Mutating a minibinder against a Devosia DUF3617 family protein

The target, a DUF3617 family protein from Devosia: MKFLPLLAGLLLASPAAAQGTDPHTVLTLRGECQALAAGSEDLIDICAGEIMQVIYTDHRMELAIWTDSPSGRFLVFSGPATEDEAGLAQQIDLVIDGQDGSGNNNVDRAATGQCTLNGNPSEGPVQFTCEATDDAGNGYRFAFLTDGGVPENMLD

The starting minibinder, 92 residues long: MRPTVDPGEQAQFQYLLRVAGRLDGAAALGKTRAEVKRLAERYKEKEFIVQLGDRIVRATILFEKPLDSDRWRAALFLSDADADDDPRAVPL

Computed backbone of the complex, before any changes:
């Protein structure tokens, strides 16, 4: 009966996760940066006060955090998210460090951590609170209070 | 007449291309500079001035859901930043 475990493993490893998962939410959110840190770097002074929230149909969320760095550096926290009445919780499994804005120097690292949101950004101000550690031992922290303005919806 | 690329704008564009790459099909269409600007104004989408390879281009990304599809797609409209009337298609 060794074929059943092999077949189940192959089905679970299906490339469907690599295929055509659509975004269903793409929002630009503005607000106040309260903390931004990556490894030994405190980035609060260059935090742009603007993020992009992307949620895919498979429930993966990505938070792109923009900076005013001359290089165009940005961070992305990525991972599955679950929603409840209190808000949304992302379990971070990937950090992307876009070390410049070219797209050619991104550093993708496996990570563990969490982002939480205490509401729906479309309904008023929301507090984002994020902490993560990547597979190289770098710590990350982000805290952000949205201004409660109407989010810019990129999909409408 | 050589536009300057803002690194933050470049970063946002590159990230949006990553989002677009997960969609079912994407197209890049060559447009004149005037057409790219008009499309950005018509759809209220940002006109990006970005580097792609060795070129500086004017670009607009439009996300849409066609009536004949159950999936979103992205259309990328590009023009060479230095030429008004030399449209070029660039694949995503």
């Amino acid at each position: 009966m060794k074929f059943l475990p092999l077949l189940a493993g192959l089905l679970l490893a299906s490339p469907a996760a690599a295929q055509g998962t659509d975004p269903h939410t793409v929002l630009t959110l503005r607000g106040e940066c309260q903390a931004l840190a990556a490894g030994s770097e405190d980035l609060i002074d260059i935090c742009a006060g603007e993020i992009m929230q992307v949620i895919y149909t498979d429930h993966r969320m990505e938070l792109a955090i923009w900076t005013d760095s001359p290089s165009g550096r940005f961070l992305v926290f990525s991972g599955p998210a679950t929603e409840d009445e209190a808000g949304l919780a992302q379990q971070i499994d990937l950090v992307i460090d876009g070390q410049d804005g070219s797209g050619n120097n991104n550093v993708d690292r496996a990570a563990t951590g969490q982002c939480t949101l205490n509401g729906n950004p479309s309904e008023g101000p929301v507090q984002f609170t994020c902490e993560a550690t990547d597979d190289a031992g770098n710590g990350y922290r982000f805290a952000f209070l949205t201004d409660g303005g109407v989010p810019e919806n990129m999909l409408d | 007449m050589r536009p300057t690329v803002d690194p933050g704008e470049q970063a946002q564009f590159q990230y949006l291309l990553r989002v677009a790459g997960r969609l079912d099909g994407a197209a890049a269409l060559g447009k004149t500079r005037a057409e790219v600007k008009r499309l950005a104004e018509r759809y209220k989408e940002k006109e990006f001035i970005v580097q792609l390879g060795d070129r500086i281009v004017r670009a607009t990304i439009l996300f849409e859901k066609p009536l004949d599809s159950d999936r979103w797609r992205a259309a990328l409209f590009l023009s060479d930043a230095d030429a008004d009337d030399d449209p070029r298609a660039v694949p995503l």

The site is a sheet of target strands bordered by loops. The binder's first helix lies across a largely nonpolar patch formed by target Met52, Val54, Ala64, Trp66, Phe74 and Val76, with acidic Glu50 and Glu62 nearby. Binder loops and the second binder strand reach target Asp22, Pro23 and Leu155.

All structures and binding outcomes here are computed predictions, not measurements. Each mutant is made from, and compared with, the baseline, meaning the best design so far. Mutations are always in the binder.

Q: Is the binder predicted to bind better with Tyr15→Ile and Arg71→Glu?

A: No, far worse. In the baseline, Tyr15 on the first helix nestles among target Met52, Val54, Ala64, Trp66 and Val76 and hydrogen-bonds to Glu62. Binder loop residue Arg71 forms a salt bridge with target Asp22. The mutant has no reliable bound model. Isoleucine lacks the ring and hydroxyl, and glutamate could repel Asp22, so either change might be responsible.

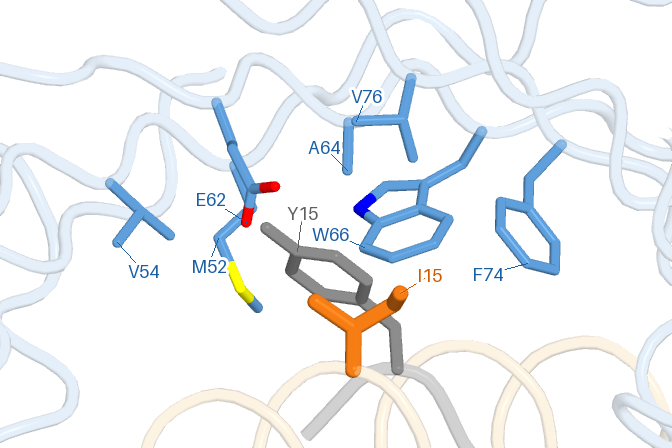
Tyr15→Ile near target Met52, Glu62 and Trp66, with the old side chain gray, the new one orange and target residues blue. Each close-up shows one of several predicted models, with close polar atoms joined by dashes; the text counts only contacts that most of the models share.

Q: How does the mutant with Gln10→Tyr and Phe63→Tyr bind compared with the baseline?

A: It is predicted to bind much more weakly. Binder Gln10, on the first helix, rests against target Gly101, and binder Phe63, on the second strand, against target Leu155. The mutant cannot be placed with confidence. A ring at position 10 may crowd the target loop, or a hydroxyl at 63 may suit its nonpolar neighbor poorly.

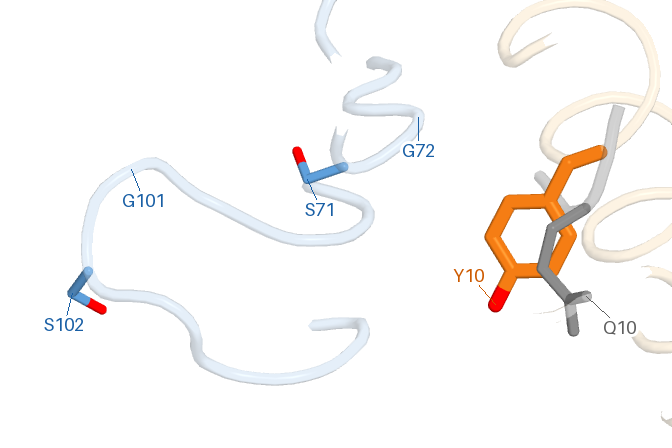
Gln10→Tyr beside target Ser71, Gly72, Gly101 and Ser102.

Q: Pro7→Ile with Leu23→Tyr: good idea or bad idea for binding?

A: Bad idea; predicted binding drops. Pro7, on the first helix, sits against target Pro70, whereas isoleucine only grazes the target loop from Ser69 to Gly72. At binder loop position 23, tyrosine keeps leucine's contacts with target Asp22 and Pro23. The binder shifts, and its Gln10 leaves target Gly101. Looser helix packing may explain the drop, though either mutation could cause the shift.

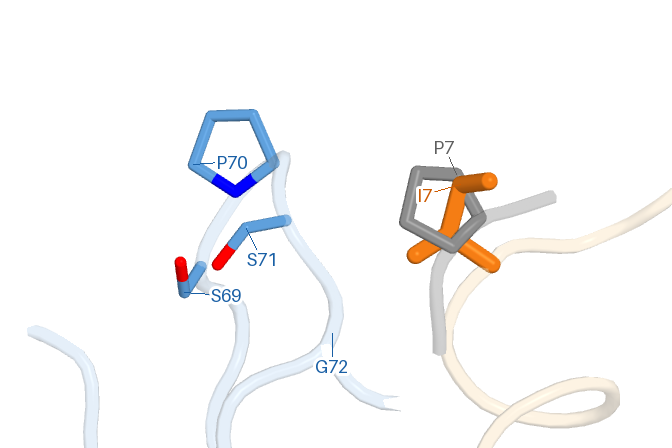
Pro7→Ile beside target Ser69, Pro70, Ser71 and Gly72.

Q: Does Arg22→Phe bring about stronger binding than the baseline's?

A: No, modelled binding weakens sharply. Arg22, on the first helix, leans on target Tyr56, and with phenylalanine no convincing complex emerges. Two aromatic rings might seem a natural pair, but this spot appears to prefer arginine's flexibility or its charged tip.

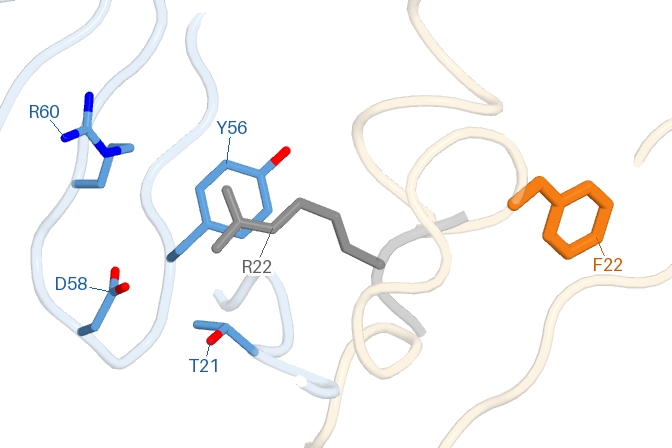
Arg22→Phe, laid onto the earlier design's pose, near target Thr21, Tyr56, Asp58 and Arg60.

Q: Where does the mutant with Leu16→Ala and Phe63→Leu stand relative to the baseline?

A: Far behind in predicted binding. Leu16 on the first helix contacts target Met52, and binder Phe63 contacts target Leu155. Both replacements are smaller, and the mutant's placement is uncertain. Lost nonpolar packing is a plausible cause, although the two effects cannot be separated.

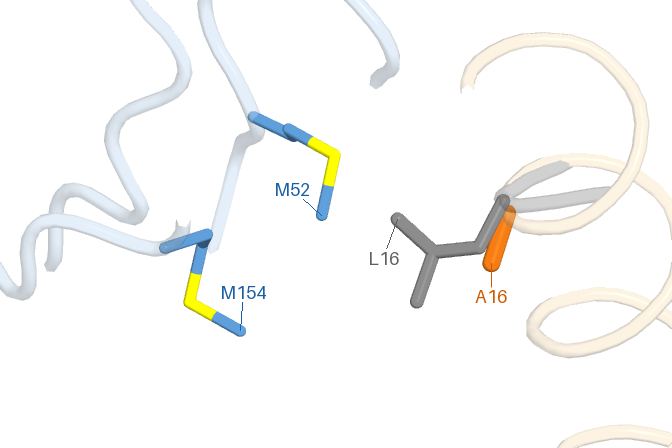
Leu16→Ala beside target Met52 and Met154.

Q: Could Arg18→Gln with Arg71→Leu boost affinity for the target?

A: No, the pair is expected to reduce it greatly. Arg18, on the first helix, merely brushes target Glu62, Ile96 and Asp108. Binder Arg71 pairs with target Asp22 and hydrogen-bonds to the backbone of Gly20. No trustworthy arrangement is found for the mutant. Both changes remove positive charge near acidic target residues, which may be the cost.

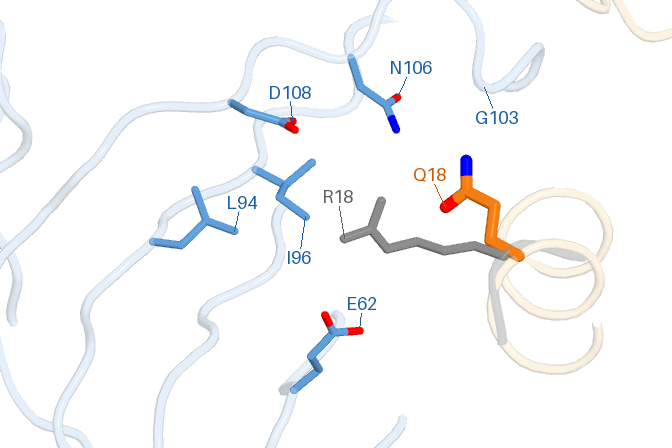
Arg18→Gln near target Glu62, Ile96 and Asp108.

Q: Is the binder predicted to bind better with Gln12→Val and Val19→Tyr?

A: No, much worse. Both positions lie on the first helix. Gln12 hydrogen-bonds to target Glu50 and lies against Trp66, while binder Val19 fits against target Pro23 and Val54. The new contacts cannot be modelled reliably. Valine's side chain cannot supply the hydrogen bond, and tyrosine may be too large for position 19.

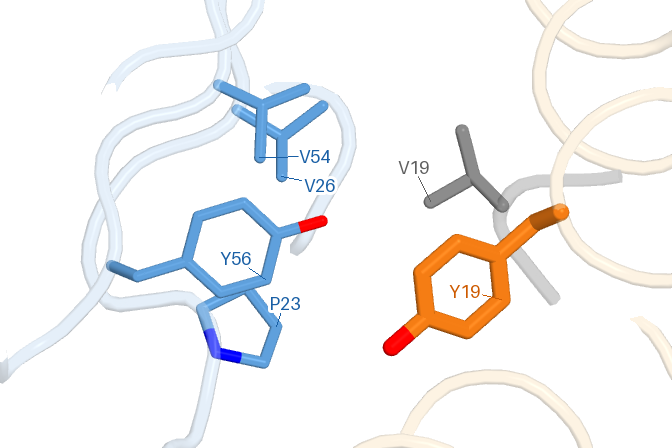
Val19→Tyr among target Pro23, Val26, Val54 and Tyr56.

Q: How does the Leu23→Arg mutant bind compared with the baseline?

A: Its computed binding is far weaker. Leu23 sits in a binder loop against target Asp22 and Pro23. Arginine could in principle pair with that aspartate, yet no dependable complex results. Nonpolar contact with the proline may matter more here than a matching charge.

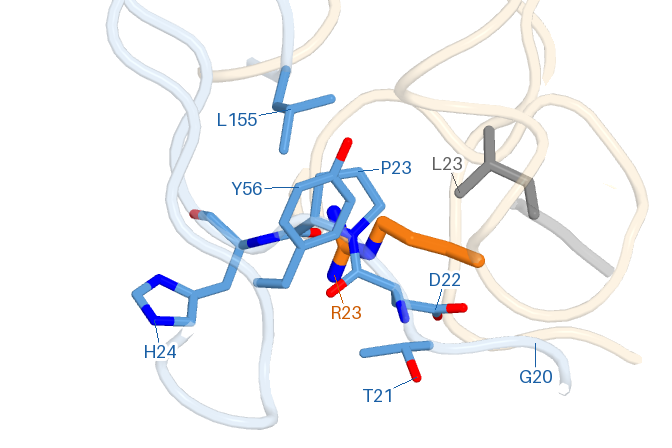
Leu23→Arg, laid onto the earlier design's pose, near target Asp22, Pro23 and His24.

Q: Pro7→Ala: good idea or bad idea for binding?

A: Good idea; predicted affinity rises, and this mutant becomes the baseline. The binder shifts, and position 7 trades contact with target Pro70 for contact with Ser71. Alanine is small and favors helices, so it may let the first helix settle more comfortably against this loop. The bulkier isoleucine hardly engaged the loop, though it came with a second mutation.

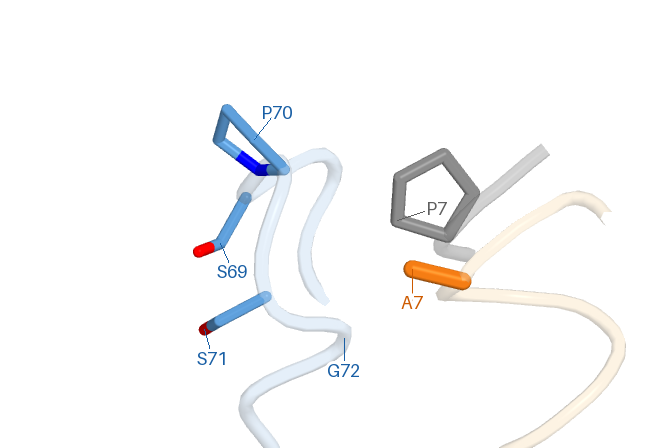
Pro7→Ala beside target Ser69, Pro70, Ser71 and Gly72.

Q: Does Gln12→Ile bring about stronger binding than that of the baseline, which now carries Ala7?

A: No, predicted binding weakens greatly. Gln12 touches target Trp66 and hydrogen-bonds to Glu50, while the mutant has no credible bound position. Isoleucine offers nonpolar surface for the tryptophan but nothing for the glutamate, suggesting that the amide matters.

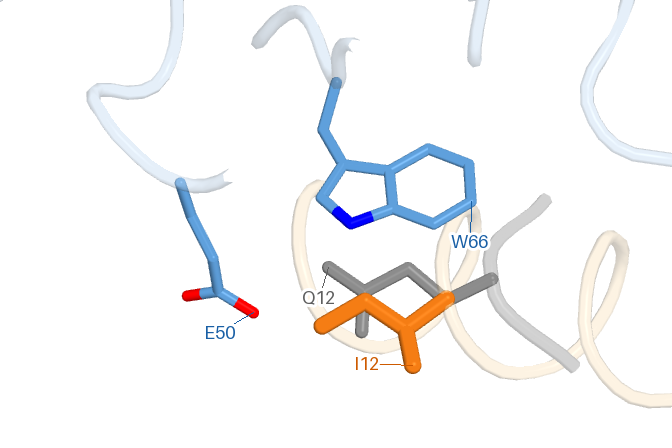
Gln12→Ile beside target Glu50 and Trp66.

Q: Where does the Gln12→Ala mutant stand relative to the baseline?

A: Far behind, by prediction. Again the complex is uncertain. Alanine is unlikely to crowd anything or disturb the helix, so isoleucine's branched shape is probably not the whole explanation. Valine, isoleucine and alanine all lack the group that bonds to target Glu50.

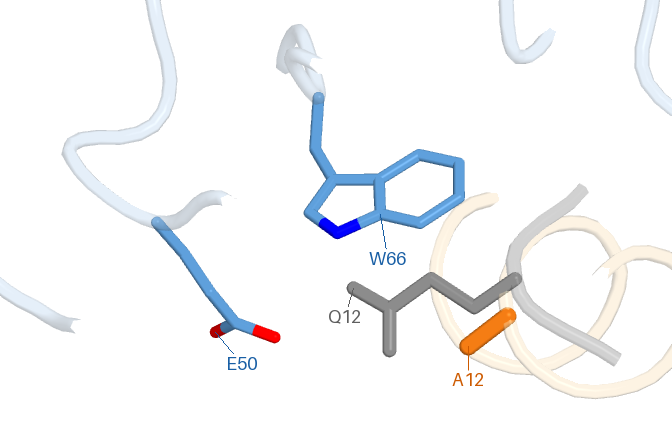
Gln12→Ala, laid onto the earlier design's pose, beside target Glu50 and Trp66.

Q: Could Arg71→Thr boost affinity for the target?

A: No, it is expected to reduce affinity severely. The loop arginine's salt bridge with target Asp22 gives way to a glancing touch from threonine. The binder moves and its Arg18 gains a salt bridge with target Asp108, which apparently does not compensate. This single mutation points to a need for reach and positive charge at position 71, consistent with the glutamate and leucine mutants.

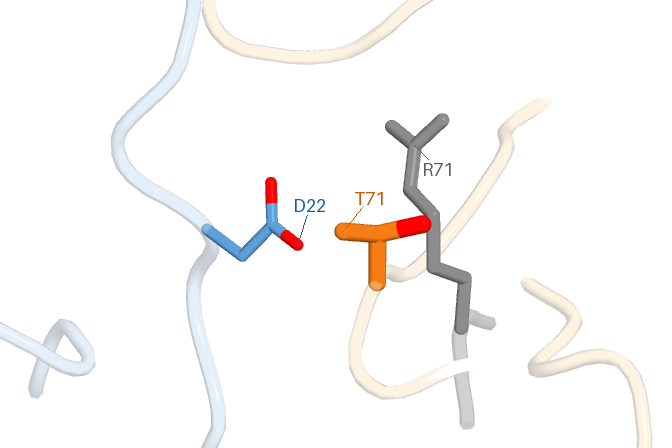
Arg71→Thr beside target Asp22.

Q: Is the binder predicted to bind better with Gln14→Ser?

A: No, worse. Gln14, on the first helix, rests on target Ser102, whereas serine hydrogen-bonds to the backbone of target Gly101. As the binder shifts, its Ala11 meets target Trp66, and its Arg71 and Trp72 regain hydrogen bonds to target Gly20 and Asp22, respectively. Binder Gln10 loses contact with Gly101. With these gains, the contacts do not readily explain the decline.

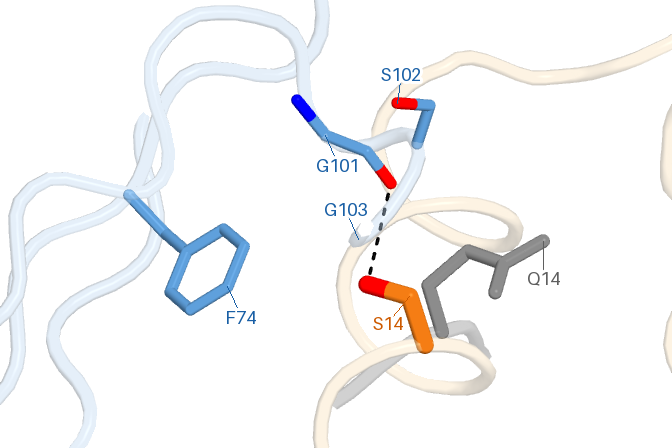
Gln14→Ser near target Phe74, Gly101, Ser102 and Gly103.

Q: How does the mutant with Leu23→Met and Pro91→Ile bind compared with the baseline?

A: It is predicted to bind about equally well, and neither mutation is kept. Methionine retains leucine's contact with target Pro23 but not Asp22, and binder loop position 91 has no lasting target contact either way. In the shifted complex, binder Arg18 meets target Ile96 and forms a salt bridge with Asp108, while binder Arg22 forms one with target Glu62, all without net benefit. Flexible, nonpolar methionine seems an acceptable substitute for leucine.

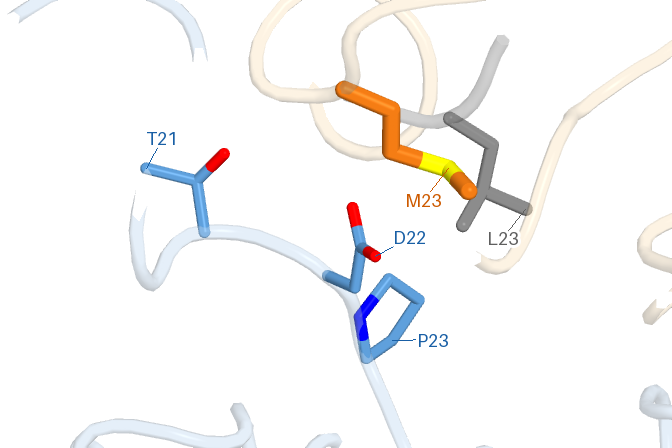
Leu23→Met beside target Thr21, Asp22 and Pro23.

Q: Phe13→Tyr: good idea or bad idea for binding?

A: Bad idea; computed binding falls. Position 13 is on the first helix, but neither ring makes a consistent contact with the target. The binder shifts when the hydroxyl is added, and the contacts leave the loss unexplained.

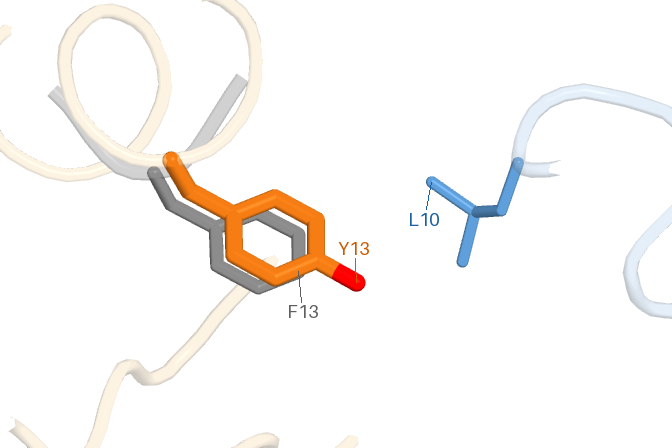
Phe13→Tyr with target Leu10.

Q: Does Leu39→Ala with Glu64→Tyr bring about stronger binding than the baseline's?

A: Yes, much stronger binding is predicted, and both mutations are kept. Position 39 is on the second helix and 64 on the second strand, and neither steadily touches the target before or after. Elsewhere, binder Lys44 gains a hydrogen bond to the backbone of target Asn153 and lies against Met154, while binder Arg71 adds close packing to its salt bridge with target Asp22. The effect may be indirect, through an adjustment of the binder's own fold, and neither mutation can be credited alone.

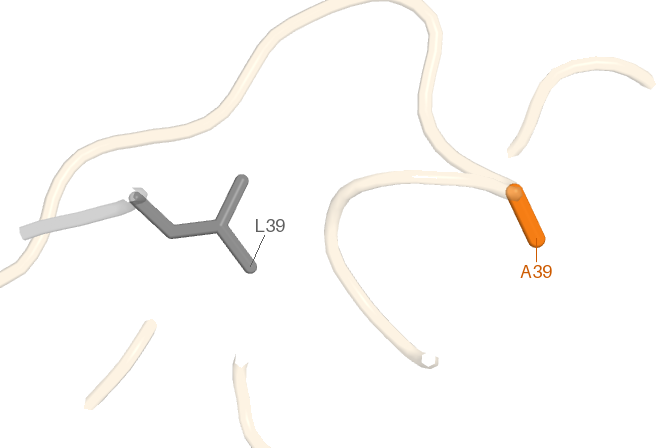
Leu39→Ala, with the old binder laid onto the new pose and no target residue close enough to draw.

The best design overall carries Pro7→Ala, Leu39→Ala and Glu64→Tyr, and is predicted to bind far better than the start, with a confidently modelled interface.

Its sequence: MRPTVDAGEQAQFQYLLRVAGRLDGAAALGKTRAEVKRAAERYKEKEFIVQLGDRIVRATILFYKPLDSDRWRAALFLSDADADDDPRAVPL

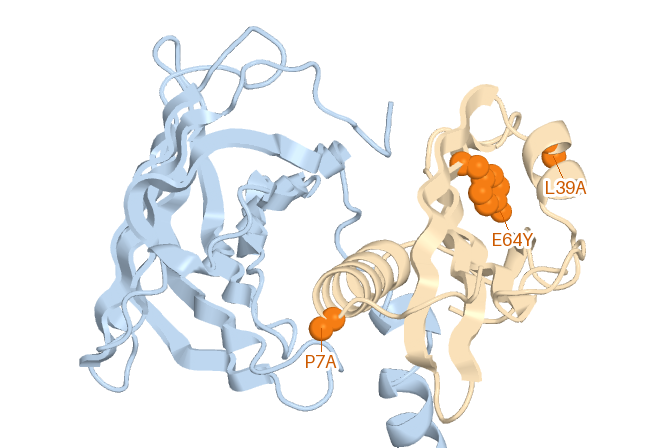
The final complex, with the target pale blue, the binder pale orange and side chains that differ from the start as orange spheres.

For this target, the predictions favor a helix that covers the nonpolar sheet and offers hydrogen bonds to its glutamates. Binder Tyr15, Leu16 and Val19 supply the central packing, with Tyr15 also bonding to target Glu62, and binder Phe63 covers target Met154 and Leu155. These four were changed only in double mutants, so their individual importance is inferred. Single mutants more directly support glutamine at 12 for target Glu50, glutamine at 14 for Ser102, arginine at 22 beside Tyr56, arginine at 71 for Asp22, and leucine at 23 against Pro23, where methionine may also serve.

The predictions also favor a small alanine at binder position 7, and Ala39 together with Tyr64 outside the contact surface. They argue against nonpolar replacements for Gln12, removing the charge at 22 or 71, adding a positive charge at 23, shortening Gln14, placing tyrosine at 13, and trimming Leu16 and Phe63 together.